# Point mutants of a minibinder against a putative thiamine biosynthesis protein

The target was a putative thiamine biosynthesis protein from Leptospirillum.

Target sequence: MLPGRWEPEVAMRMLVNGKRKDVPEGTSLSSYLEIEGLDPQLVSMELNGRIVEREEWPSTLLNEDDELEILFFMGGGL

Starting binder sequence: DIDYDKVFIEMFKEIALNLGYEVKQRGTILYLKLPNGKKVRIRAHKGKILVRIEDLYMVYFAENEEQARSVFKEILSIALQ

Predicted structure:
């Protein structure tokens, strides 16, 4: 093991809300929201056409060529 | 046993067809083309109404048909702006 050696971060190329993004390898849905500064309580997420429930976000990993849609709560259930 | 996702989507489809919009359905997802040329995708899932209007990605809650109808009217109003 060599102290001080840095391995370059590996990024994955994917779509988020129709736009191409470079996302660090190993990023979960929870981590992605943190990276983007998004409040998890204000969004819903679809990954590759599947709605992912909030309980699954910490364990759901993003992959190369994924399509993620982040939908923002409009407050329609007052 | 009532499938409210299907109930909401069928209600939205009926309304859109009566308004003369182009409608395509895949399961609990509707695709609409409005007179102004905008395309709308709507999905119903366990009390959520998940909506895409071009670059707008929105989610609403609806607990019953009355609320879902009101939400759909708002979605159309936004899309027609």
């Amino acid at each position: 093991m060599l102290p001080g050696r840095w391995e370059p971060e590996v990024a994955m190329r994917m779509l988020v809300n129709g736009k191409r993004k470079d996302v660090p390898e190993g990023t979960s849905l929870s981590s992605y929201l943190e990276i983007e500064g998004l409040d998890p309580q204000l969004v819903s997420m679809e990954l590759n056409g599947r709605i992912v429930e909030r309980e699954e976000w910490p364990s759901t990993l993003l992959n190369e060529d994924d399509e993620l849609e982040i939908l923002f709560f409009m407050g329609g259930g007052l | 046993d009532i499938d409210y996702d299907k109930v909401f989507i069928e209600m939205f489809k009926e309304i859109a067809l009566n308004l003369g919009y182009e409608v395509k359905q895949r399961g609990t997802i509707l695709y609409l083309k409005l007179p102004n040329g905008k395309k709308v995708r709507i999905r119903a899932h366990k009390g959520k109404i998940l909506v895409r209007i071009e670059d707008l990605y929105m989610v609403y809650f609806a607990e019953n048909e009355e609320q879902a109808r009101s939400v759909f009217k708002e979605i159309l109003s936004i899309a027609l702006q």

All structures and binding outcomes described here were predicted computationally, and none was measured.

## 1. Arg43Val

Binder Arg43, in strand 3, formed a salt bridge with target Glu46, hydrogen-bonded to the Gly49 backbone and lay against Ile51. The valine mutant was predicted to bind far worse than the starting design. It could not be placed reliably on the target, probably because a short hydrocarbon cannot replace arginine's polar contacts.

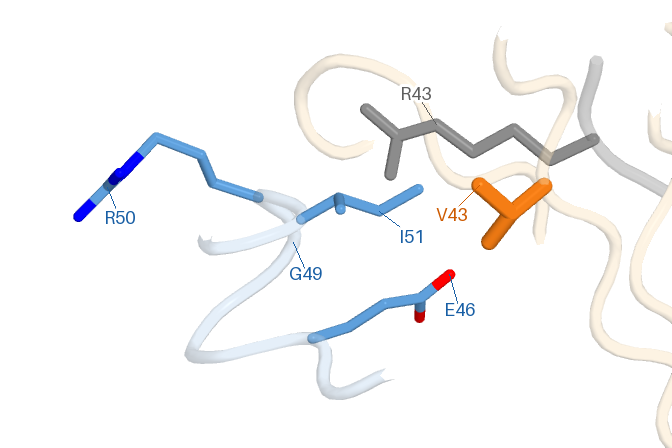
Arg43Val, with the old side chain in gray, the new one in orange and target Glu46, Gly49, Arg50 and Ile51 in blue. Dashes in these pictures mark polar contacts in a single prediction; the text counts only contacts that most of the models share.

## 2. Val59Ala

In strand 5, binder Val59 touched target Ser44, Leu71, Phe72 and Phe73 and shared backbone hydrogen bonds with Phe72 and Met74. Alanine made the modelled interaction stronger and was carried forward. It kept the backbone bonds and the packing against Leu71 and Phe73, while binder Leu50 lost contact with target Leu71. Fewer contacts do not explain a gain, though branched valine may have fitted awkwardly.

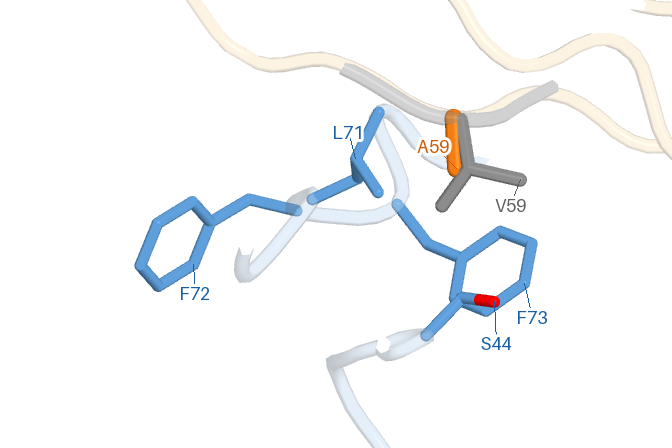
Val59Ala beside target Ser44, Leu71, Phe72 and Phe73.

## 3. Ala59Ser

Binder Ala59 rested against target Leu71 and Phe73. With serine there, predicted binding was much worse than for the best design so far, and no dependable binding arrangement emerged. Burying a hydroxyl against these hydrophobic side chains was probably costly.

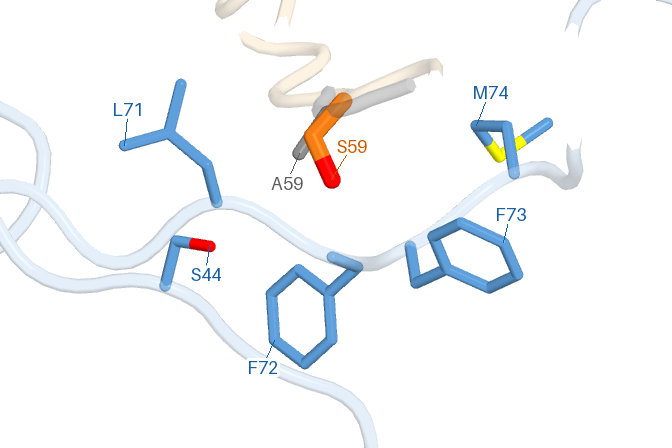
Ala59Ser with target Ser44, Leu71, Phe72, Phe73 and Met74.

## 4. Arg26Glu

Binder Arg26, in strand 1, had no persistent contact with the target. Reversing its charge left predicted binding about the same, and arginine was retained. Glutamate also made no lasting contact, which likely explained the tolerance, although binder Tyr57 lost a hydrogen bond to the backbone of target Asn17.

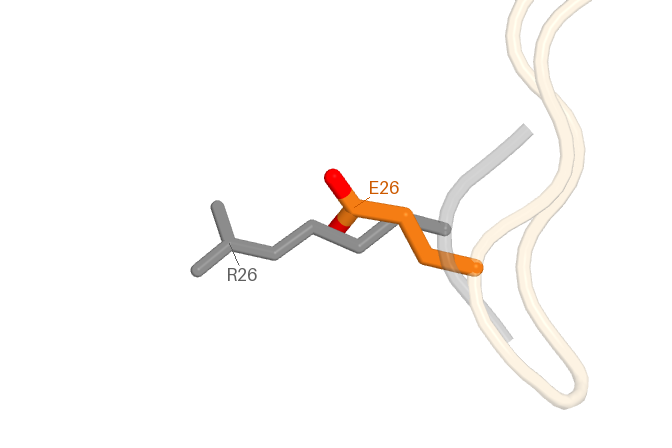
Arg26Glu, with no target residue near enough to be drawn.

## 5. His45Asp

Binder His45, in strand 3, leaned on target Ile51 and hydrogen-bonded to Glu53. The modelled interaction hardly changed with aspartate, which was not adopted. Asp45 still touched Ile51 but put a negative charge near Glu53, suggesting that this polar pairing mattered little.

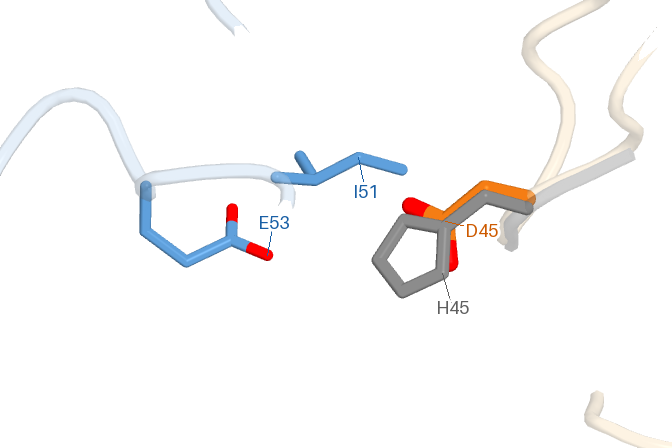
His45Asp next to target Ile51 and Glu53.

## 6. Ala59Phe

The methyl group of binder Ala59 contacted target Leu71 and Phe73. The phenylalanine mutant was predicted to bind better and became the best design so far. Phe59 kept the backbone bonds and reached target Leu42, Val43, Ser44, Leu71, Phe72 and Phe73. Binder Leu50 regained target Leu71 and binder Tyr60 met target Gly75, while binder Lys48 lost target Phe73. Fuller coverage of this largely hydrophobic patch probably accounted for the gain.

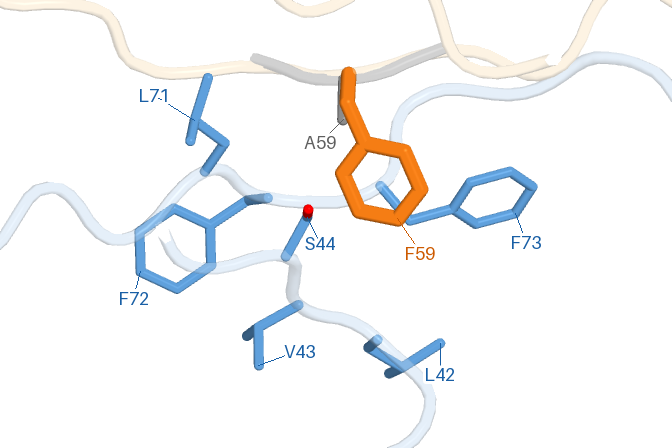
Ala59Phe among target Leu42, Val43, Ser44, Leu71, Phe72 and Phe73.

## 7. Met58Trp

Binder Met58, in strand 5, lay against target Met74. Tryptophan weakened the modelled interaction and was discarded. It touched only Met74, and binder Arg41 lost its salt bridge to target Glu69. The rigid ring may have shifted the interface where flexible methionine could adapt.

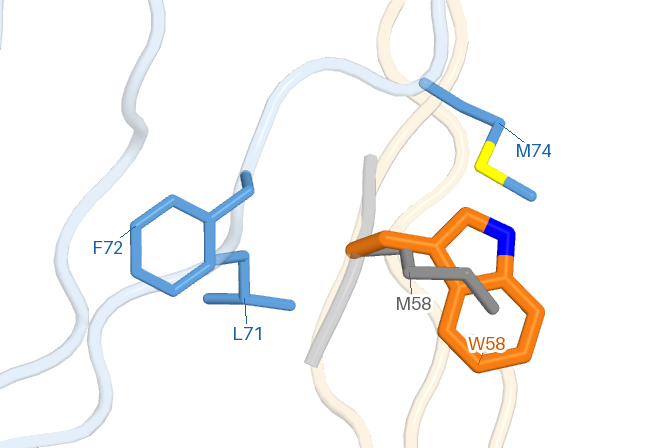
Met58Trp near target Leu71, Phe72 and Met74.

## 8. Arg43Met

Binder Arg43 engaged target Glu46, Gly49 and Ile51. With methionine, the modelled interaction became far weaker. Only the Ile51 contact survived, and binder Arg41 lost target Glu69, although binder Lys46 gained a salt bridge to target Glu53. A long side chain apparently could not suffice without arginine's charged, hydrogen-bonding tip.

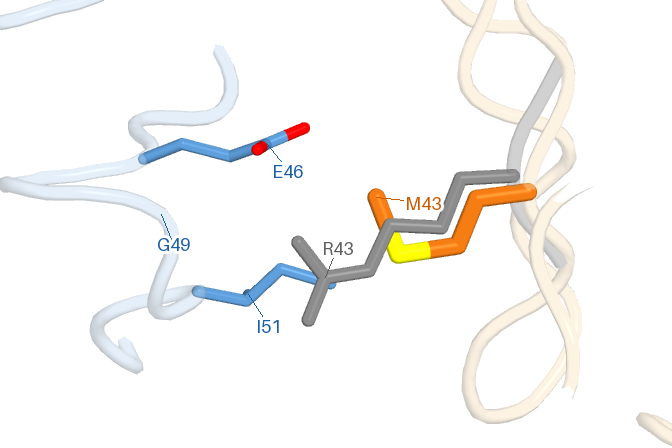
Arg43Met with target Glu46, Gly49 and Ile51.

## 9. Tyr60Phe

Binder Tyr60, in strand 5, sat against target Met74 and Gly75. Removing its hydroxyl made no appreciable difference to predicted binding, so tyrosine stayed. Phenylalanine preserved both contacts, implying that they depended on the ring.

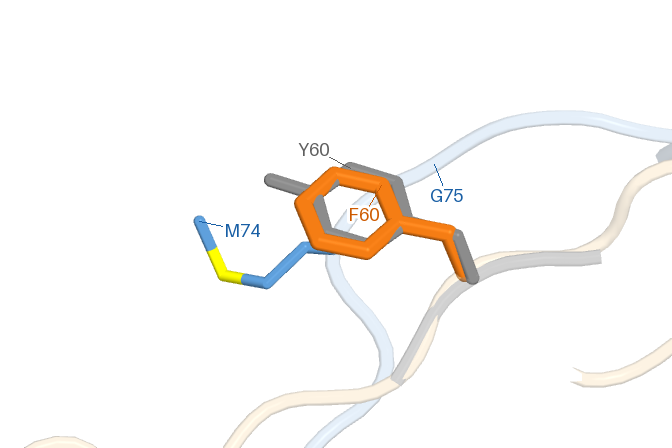
Tyr60Phe beside target Met74 and Gly75.

## 10. Arg43Pro

Proline replaced binder Arg43, the partner of target Glu46, Gly49 and Ile51. This mutant was predicted to bind worse and was set aside. Pro43 only grazed Glu46 and Ile51, and binder Arg41 again lost target Glu69, while binder Lys46 and Leu50 gained contacts with target Glu53 and Glu46, respectively. Losing arginine's polar bonds was the likely cause, but the contacts did not show why proline cost less than valine or methionine.

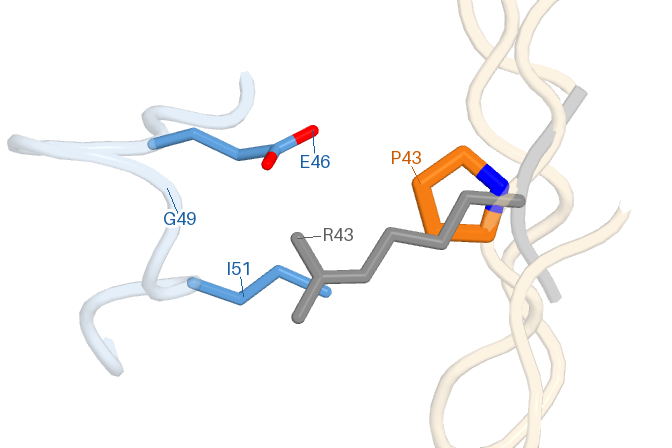
Arg43Pro near target Glu46, Gly49 and Ile51.

## 11. Phe59Trp

Binder Phe59 covered target Leu42 to Ser44 and Leu71 to Phe73. Predicted binding was comparable with tryptophan, and phenylalanine was kept. Trp59 held all these contacts except Leu42. Binder Gln67 gained target Gly77, whereas binder Arg41, Tyr60 and Phe61 lost target Glu69, Gly75 and Phe73, respectively. The patch seemed to accept a larger ring without net benefit.

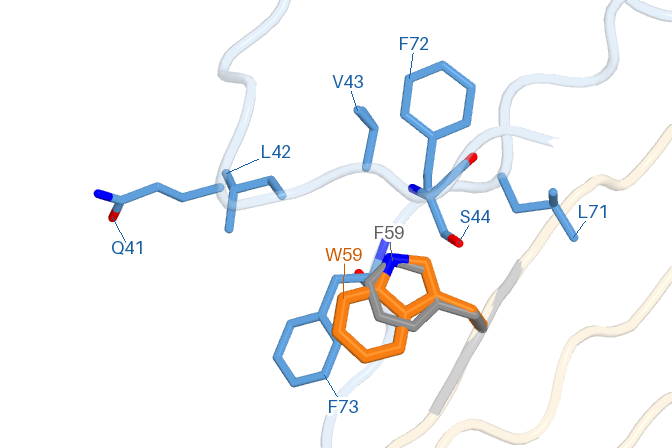
Phe59Trp among target Gln41 to Ser44 and Leu71 to Phe73.

## 12. Gln67Thr

Binder Gln67, in helix 2, just brushed target Gly77. The modelled interaction held steady with threonine, which was not carried forward. Its contact with Gly77 was equally faint, consistent with a peripheral position.

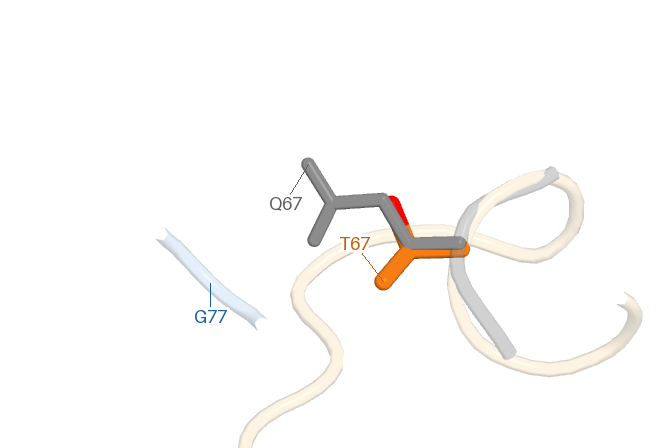
Gln67Thr next to target Gly77.

## 13. Leu50Ile

In strand 4, binder Leu50 nestled against target Ile51 and Leu71. Isoleucine gave worse predicted binding, so leucine remained. Both contacts persisted, but binder Phe59 lost target Leu42 while binder Glu63 gained target Gly77. Branching closer to the backbone may have disturbed the neighbouring packing.

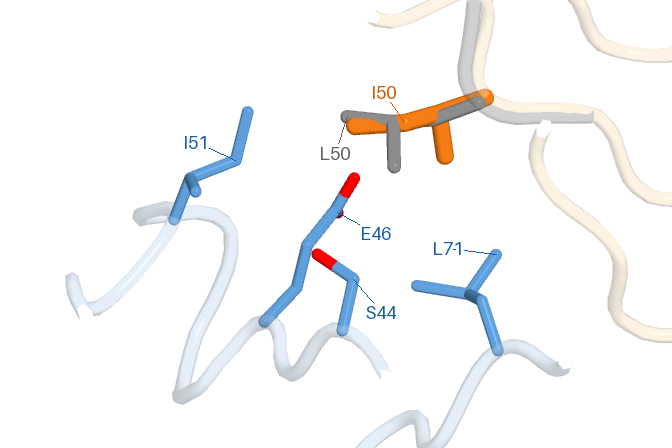
Leu50Ile with target Ser44, Glu46, Ile51 and Leu71.

## 14. Arg41Ile

Binder Arg41, in strand 3, formed salt bridges with target Glu46 and Glu69. The isoleucine mutant was predicted to bind far worse than the best design so far. Its position on the target was uncertain, plausibly because a nonpolar side chain offered nothing to the glutamates.

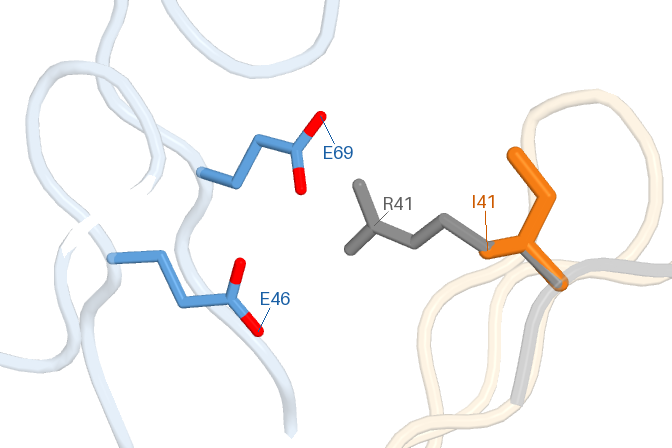
Arg41Ile laid onto the earlier design's pose, beside target Glu46 and Glu69.

## 15. Tyr60Trp

The ring of binder Tyr60 contacted target Met74 and Gly75. The modelled interaction grew stronger with tryptophan, and this mutation was kept. Trp60 touched the same residues, so the contacts alone did not explain the gain, but its broader ring may have covered them more completely.

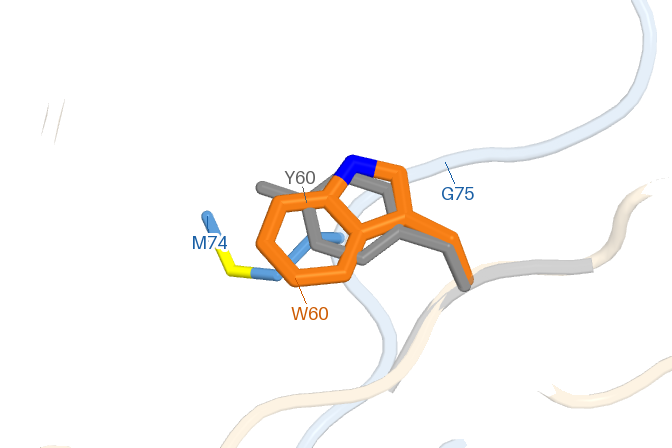
Tyr60Trp alongside target Met74 and Gly75.

## 16. Phe61Ile

Binder Phe61, in strand 5, touched target Phe73 and Gly76 and shared backbone hydrogen bonds with Gly75 and Gly77. The isoleucine mutant was predicted to bind about as well and was not adopted. Ile61 contacted Phe73, Gly76 and Gly77 but kept only the Gly75 backbone bond, and binder Lys48 lost its hydrogen bond to target Ser44. Either hydrophobic side chain appeared adequate.

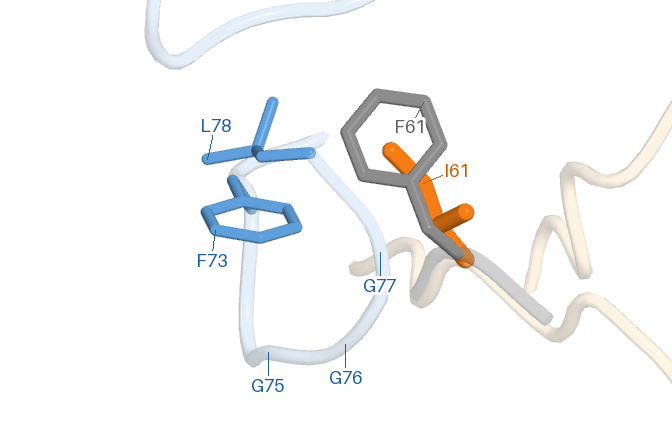
Phe61Ile with target Phe73, Gly75, Gly76, Gly77 and Leu78.

## Final design and target preferences

The best design overall carried Val59Phe, reached by way of alanine, and Tyr60Trp. It was predicted to bind far better than the starting design, and its interface was modelled with confidence.

Final binder sequence: DIDYDKVFIEMFKEIALNLGYEVKQRGTILYLKLPNGKKVRIRAHKGKILVRIEDLYMFWFAENEEQARSVFKEILSIALQ

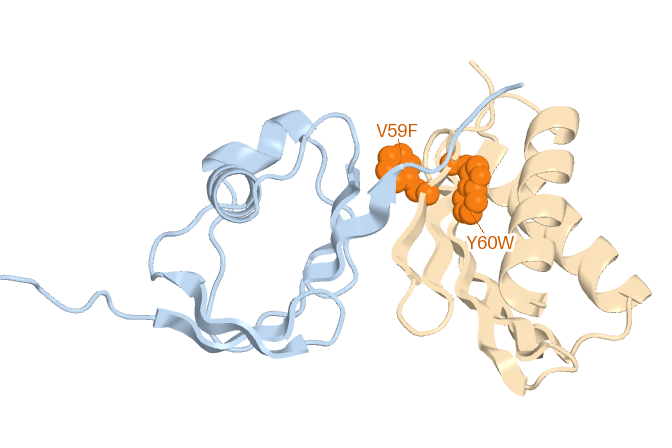
The final complex, with the target in pale blue, the binder in pale orange and the Val59Phe and Tyr60Trp side chains as orange spheres.

The predictions favored a binder whose strand 5 paired with the target backbone between Phe72 and Gly77 and carried hydrophobic side chains. Binder position 59 did best with phenylalanine or tryptophan over the patch around target Leu71 and Phe73, and position 60 with tryptophan against target Met74 and Gly75. Binder position 61 accepted phenylalanine or isoleucine, while leucine was preferred at 50 and methionine at 58.

They also favored arginine at binder positions 41 and 43, facing the acidic patch of target Glu46 and Glu69. Binder Arg52 and Tyr57 also contacted Glu69 but were never mutated, and binder positions 26, 45 and 67 tolerated the changes tried. The binder mutations to avoid, by these predictions, were loss of Arg41 or Arg43, a small polar residue at 59, β-branching at 50 and a bulky ring at 58.